User: How can a binder grip a site that mixes hydrophobic and aromatic side chains with loops rich in aspartate? My target is a TransThyretin-Related family domain from Caenorhabditis elegans, and my binder is a nanobody.

Target: MTSWTFNFSTFAFLLILPITEGTTKFEFHGQLFCEKDNFNYQITIYEDDIYIDDKISHLPSVLSSSPHLYSATAIDNWDGFWNNFYDLYMIVTHNCTSNGKNKILTVSLGQYPVKDGDISSERNIFVNNAGIDTGDVIA

Starting nanobody: DVQLQASGGGSVQAGGSLRLSCVASQNLSYFPVLGWYRQVPGSQRERVALILQDEIKYAGSVEGRFTISRDNAKNSIYLQMNNLKPEDSAVYYCRARRLDPYWGQGTQVTVSS

The two are predicted to dock like this:
Amino acid sequence: MTSWTFNFSTFAFLLILPITEGTTKFEFHGQLFCEKDNFNYQITIYEDDIYIDDKISHLPSVLSSSPHLYSATAIDNWDGFWNNFYDLYMIVTHNCTSNGKNKILTVSLGQYPVKDGDISSERNIFVNNAGIDTGDVIA
Amino acid sequence: DVQLQASGGGSVQAGGSLRLSCVASQNLSYFPVLGWYRQVPGSQRERVALILQDEIKYAGSVEGRFTISRDNAKNSIYLQMNNLKPEDSAVYYCRARRLDPYWGQGTQVTVSS
């Protein structure tokens, strides 16, 4: 008579590991407050990191007209399970200035969860003469 | 184009101090992002201290011991390092960025127990 032996198979704990990849899409929108009817701007979005900052969006220049509504998007694909947050900021290069020359304005965007899906946030930004000069280093 | 020259590294016993300097070839007042980074062979380069426009940030492991500062008149960035520990031994790099970064060549810091 053959007896049934119950073999304890090795459980592969790999089946219980959390999902380790995804995509986060950011959308920042709002108004750029500028006294001029028209001005140019360019937005670059960075992730502030304990290593080197990552540029996660470099958007094309825009000729903006009143009321200066903007929309800035960034997409980040991630892998690995992290109990992390995005800490984001943008650099706005613009000529909403009294002398018509460009300035660079740094704007904190705050913290966001690392998650699969869409994150939308409204940011109204005062750009009028704001930031530091980009000018010639001759000075 | 900006060239950065880091200096001030050296060997020191634990508990000691060093002051790193980074001299730029051009005016640093036009750079909203300035920082010091360090690298141990075989590891990623990590941020030690950052000036982001009006805000200063430190790595947790150096907070309270290290101080970043700038002197626009001398086109220089400094890192004052106090109460040094053996784990602070690394090559230290300065960085200046508007949109894309410029890096210094690095200066070696060695802390012996």
């Amino acid at each position: 008579m053959t007896s049934w032996t119950f073999n304890f198979s090795t459980f592969a704990f790999l089946l219980i590991l959390p999902i380790t990849e995804g995509t986060t899409k950011f959308e920042f929108h709002g108004q750029l407050f500028c006294e001029k009817d028209n001005f140019n701007y360019q937005i670059t979005i960075y992730e502030d990191d304990i290593y080197i900052d990552d540029k996660i969006s470099h958007l094309p220049s825009v000729l903006s007209s009143s009321p200066h509504l903007y929309s800035a998007t960034a997409i980040d694909n991630w892998d690995g399970f992290w109990n992390n947050f995005y800490d984001l900021y943008m650099i706005v290069t613009h000529n909403c200035t009294s002398n018509g020359k460009n300035k660079i304005l740094t704007v904190s965007l705050g913290q966001y969860p690392v998650k699969d899906g869409d994150i939308s946030s409204e940011r109204n930004i005062f750009v009028n003469n704001a930031g530091i000069d980009t000018g010639d280093v001759i000075a | 184009d900006v060239q950065l020259q880091a200096s001030g590294g050296g060997s020191v016993q634990a508990g000691g101090s060093l002051r790193l300097s980074c001299v730029a070839s051009q005016n640093l007042s036009y750079f909203p992002v300035l920082g010091w980074y360090r690298q141990v062979p075989g590891s990623q380069r990590e941020r030690v201290a950052l000036i982001l426009q009006d805000e200063i940030k430190y790595a947790g492991s150096v907070e309270g011991r290290f101080t970043i500062s700038r002197d626009n008149a001398k086109n220089s960035i400094y890192l004052q390092m106090n109460n040094l520990k053996p784990e602070d031994s690394a090559v230290y790099y300065c960085r200046a960025r508007r949109l894309d970064p410029y890096w210094g060549q690095g200066t070696q810091v060695t802390v012996s127990s």

Model: It has to cover the nonpolar surface while leaving nearby charges either paired or in water. All structures and binding changes here are a computational model's predictions, not measurements. Numbering is sequential along each chain and follows no antibody scheme. Each trial is compared with the incumbent, the best design so far.

User: Binder Q53, in CDR2, packs against target T106 and hydrogen-bonds to its side chain and backbone. What does Q53->E do?

Model: It underperforms in silico. Glutamate keeps the same contacts, so the cost may lie in bringing a negative charge to an acidic target.

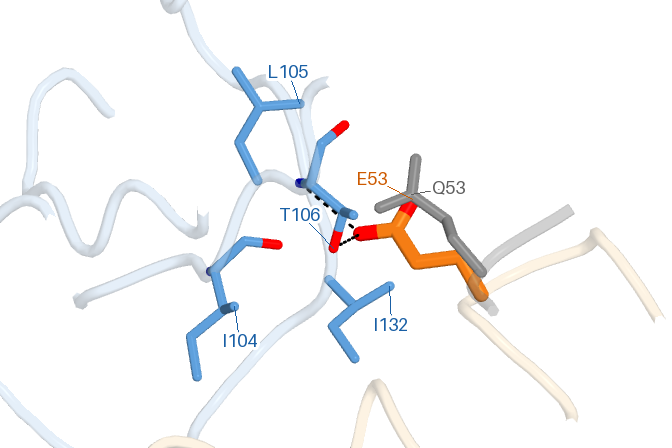
Q53->E is shown near target I104, T106 and I132, with the old side chain gray, the new one orange and target residues blue. Each close-up shows one of several predicted models, with close polar atoms joined by dashes; a bond that most other predictions lack is treated as absent in the text.

User: Binder K57, also in CDR2, forms a salt bridge with target D48. What about K57->E?

Model: That is predicted to destabilize the complex greatly. The model cannot place the variant reliably, plausibly because attraction to D48 becomes repulsion.

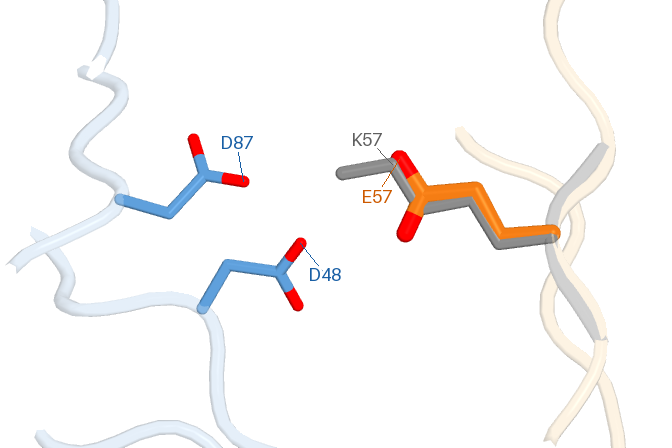
K57->E is laid onto the earlier design's pose, beside target D48 and D87.

User: In CDR3, binder R97 lies against target Y46, pairs with D53 and hydrogen-bonds to Y89. How does R97->K fare?

Model: By the model, it is less likely to bind. Its pose is uncertain, so the cause is unclear, but positive charge alone seems insufficient here.

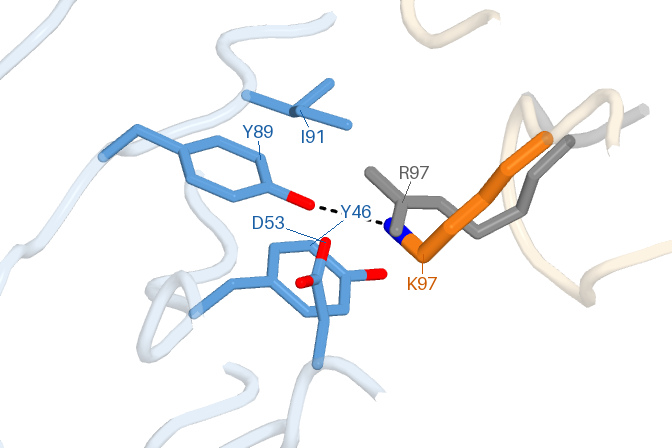
R97->K is shown with target Y46, D53, Y89 and I91.

User: Back at binder Q53, the partner of target T106, what happens with Q53->N?

Model: It underperforms by a wide margin in silico, and no dependable pose emerges. Asparagine keeps the amide but is one carbon shorter, so it may fail to reach T106.

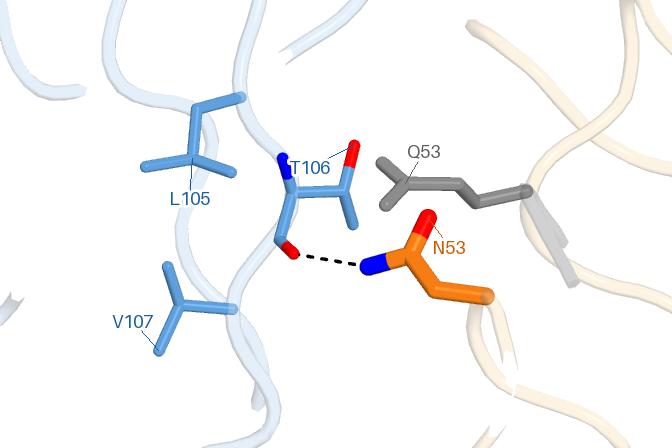
Q53->N appears beside target L105, T106 and V107.

User: Binder R98, in CDR3, rests on target I104 and hydrogen-bonds to the T134 backbone. And R98->K?

Model: This substitution is predicted to stabilize the complex, and the variant becomes the incumbent. Lysine makes the same contacts, so they do not explain the gain. Its smaller charged tip may fit this loop more easily.

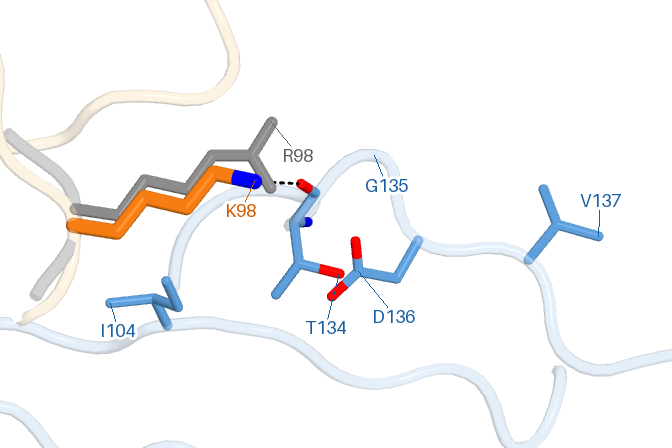
R98->K is shown with target I104 and the loop from T134 to V137.

User: Binder V33, in CDR1, only grazes target Y89 and I91. What does V33->I give?

Model: The model finds it much less likely to bind. Isoleucine touches both just as lightly, leaving the loss unexplained by target contacts.

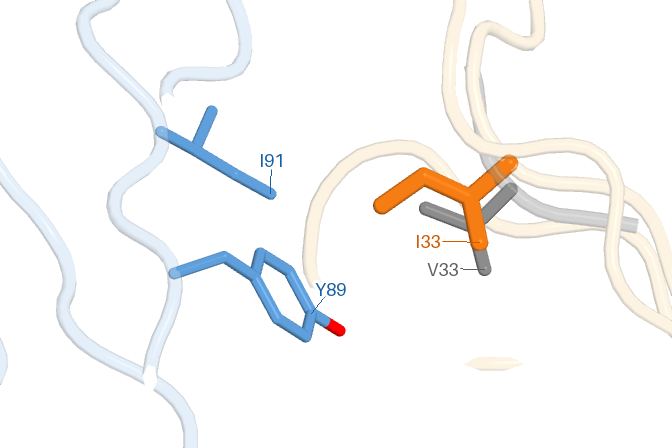
V33->I appears near target Y89 and I91.

User: In the incumbent, binder R97 packs against target Y46, hydrogen-bonds to Y46 and Y89, and pairs with D53. What about R97->M?

Model: It performs about equally in silico, and the incumbent keeps arginine. Methionine loses the polar contacts but still lies against Y46, suggesting that packing matters more here than charge. Its uncharged chain may suit that ring better than lysine does.

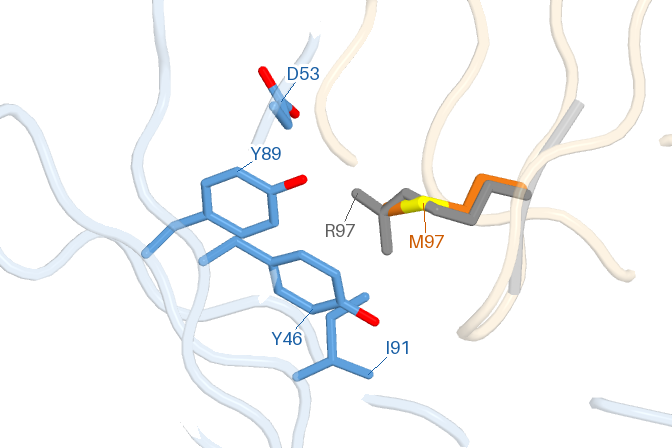
R97->M is drawn with target Y46, D53, Y89 and I91.

User: Binder P32, in CDR1, sits against target I132. What follows from P32->D?

Model: A large destabilization of the complex is predicted, with no trustworthy pose. Aspartate probably puts charge against a hydrophobic patch, and losing proline may also loosen the loop.

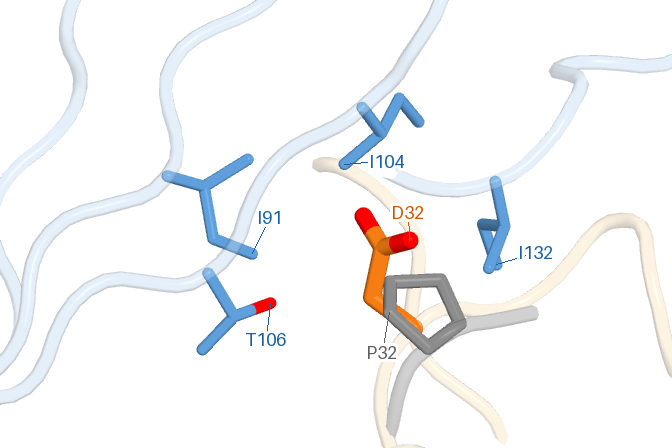
P32->D is laid onto the earlier design's pose, near target I91, I104, T106 and I132.

User: Binder L99, in CDR3, contacts target I91, and its backbone hydrogen-bonds to Y46. How does L99->I do?

Model: It outperforms the incumbent in silico and is carried forward alongside K98. Both contacts persist. Branching nearer the backbone might improve the fit or steady the loop.

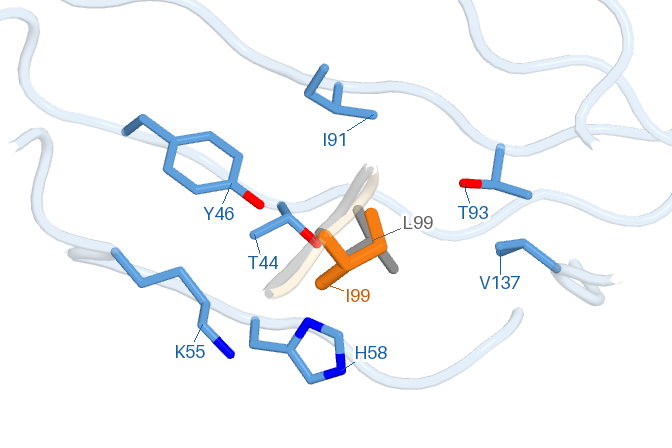
L99->I is shown among target residues including T44, Y46, I91 and T93.

User: Binder R97 still engages target Y46, Y89 and D53. What does R97->N do?

Model: It makes the design far less likely to bind, by the model. Asparagine holds no lasting target contact, and new packing between binder R47 and target I50 does not compensate. It is probably too short to cover Y46 as arginine and methionine do.

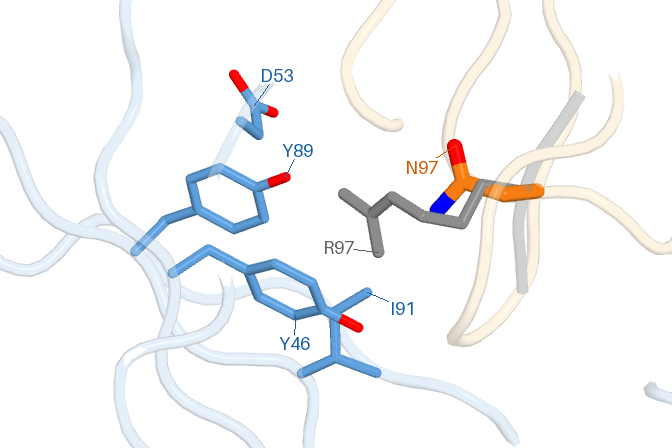
R97->N appears with target Y46, D53, Y89 and I91.

User: Binder L52, in CDR2, leans on target Y89 and T106. And L52->I?

Model: This trial underperforms in silico. Isoleucine touches the same partners, so the difference may be a finer matter of shape. The same swap can evidently suit one position and not another.

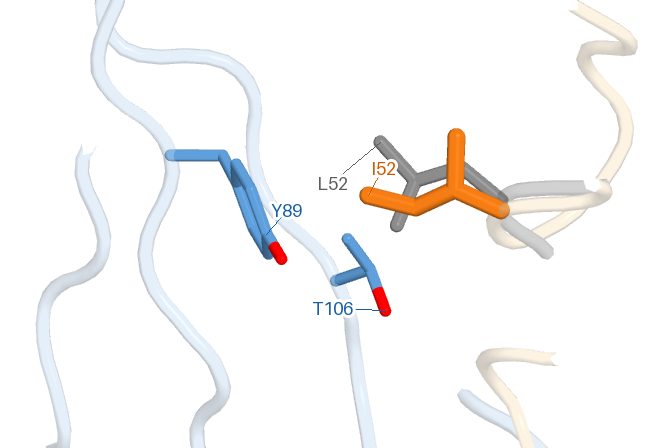
L52->I is drawn beside target Y89 and T106.

User: Binder F31, in CDR1, just brushes target I132. What about F31->W?

Model: It is predicted to destabilize the complex severely. Contact with I132 stays marginal and offers no explanation, though the larger ring could disturb the shape of CDR1.

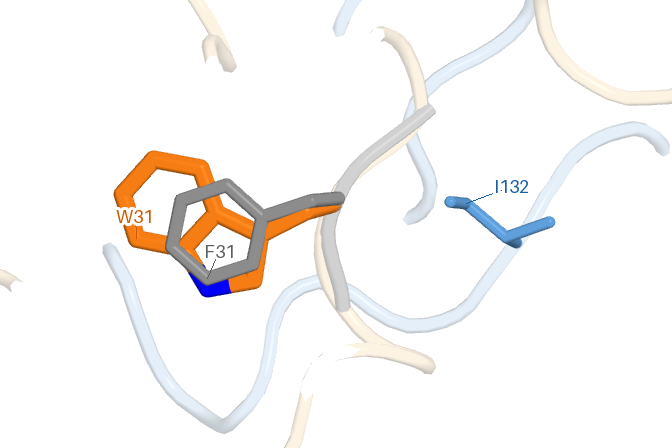
F31->W is shown near target I132.

User: Binder L50, in CDR2, has only glancing contact with target D48. How does L50->V fare?

Model: By the model it is more likely to bind, so V50 joins K98 and I99 in the incumbent. Valine makes no persistent target contact, suggesting an indirect benefit, perhaps more room for neighbouring binder side chains.

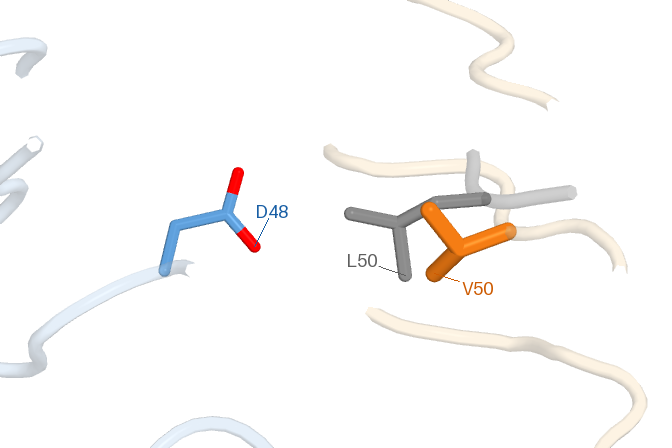
L50->V appears near target D48.

User: Binder V33 now lightly touches target Y89. What does V33->I do in this incumbent?

Model: It underperforms in silico again, though less severely. Isoleucine now packs against Y89, so added contact need not mean improvement. In both backgrounds, the extra bulk may crowd the binder's own loops.

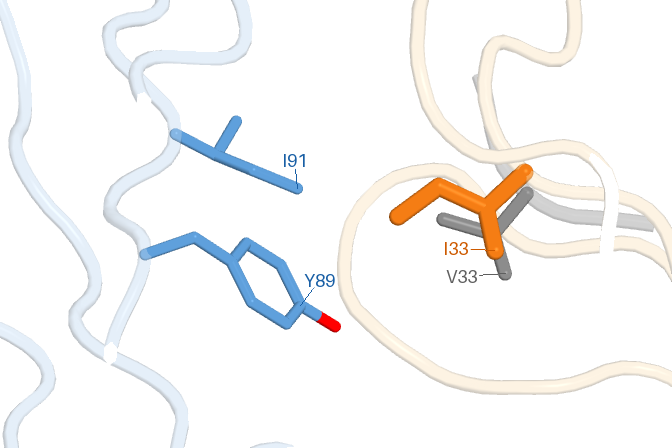
V33->I is drawn with target Y89 and I91.

User: Binder K98 now lies against target I104 and V137, hydrogen-bonds to the T134 backbone and forms a salt bridge with D136. What happens with K98->R?

Model: The reversal is predicted to destabilize the complex, so lysine stays. Arginine rests on I104 and T134 but loses the hydrogen bond, the salt bridge and the V137 contact. This supports the idea that lysine fits this loop better.

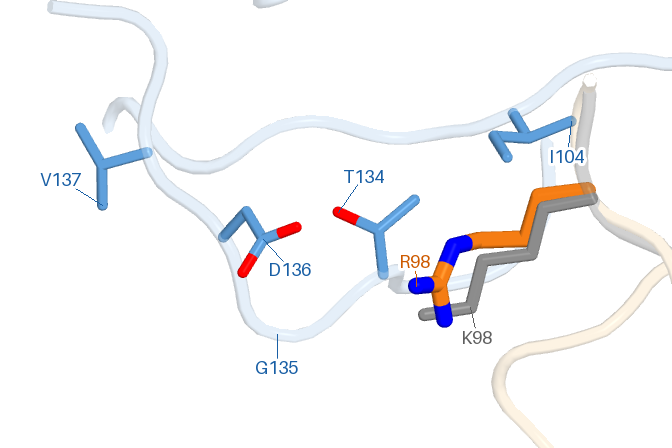
K98->R is shown with target I104, T134, D136 and V137.

User: Which design comes out best, and what does this target want?

Model: The best carries L50->V, R98->K and L99->I, and it far outperforms the starting nanobody in silico, with a confidently predicted interface.

Final design: DVQLQASGGGSVQAGGSLRLSCVASQNLSYFPVLGWYRQVPGSQRERVAVILQDEIKYAGSVEGRFTISRDNAKNSIYLQMNNLKPEDSAVYYCRARKIDPYWGQGTQVTVSS

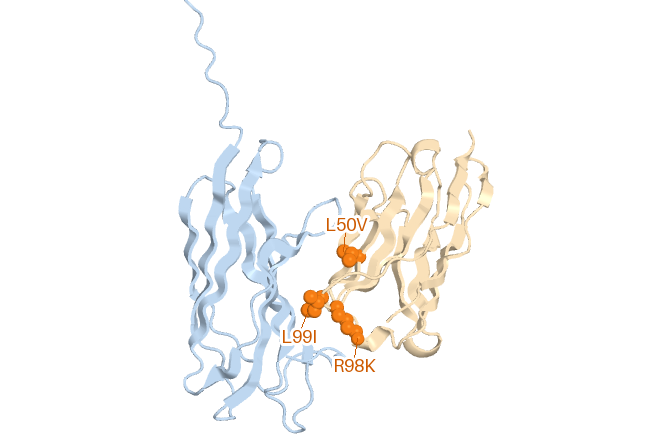
The whole final complex shows the target in pale blue and the binder in pale orange, with side chains that differ from the start as orange spheres.

The predictions favor close nonpolar packing bordered by complementary charges. In the binder's CDR3, that means arginine or methionine at 97 against target Y46, lysine at 98 by target I104 and D136, and isoleucine at 99 on target I91. In the other loops, they favor proline at 32 on target I104 and I132, leucine at 52 on target Y89, glutamine at 53 by target T106, lysine at 57 opposite target D48, and the smaller valine at 50.

Other modelled contacts go untested. Binder framework residues Y37, R45 and W103 surround target I52, while binder Q44 and E46 meet target Y51. Binder Y30 covers target D133 to G135, and binder R47, R95 and D100 pair with target D48, D53 and K55, respectively.

The predictions disfavor acidic side chains at binder positions 32, 53 and 57, short asparagine at 53 or 97, and extra bulk at 31 or 33. They also disfavor lysine at 97 and isoleucine at 52, so even conservative substitutions need judging position by position.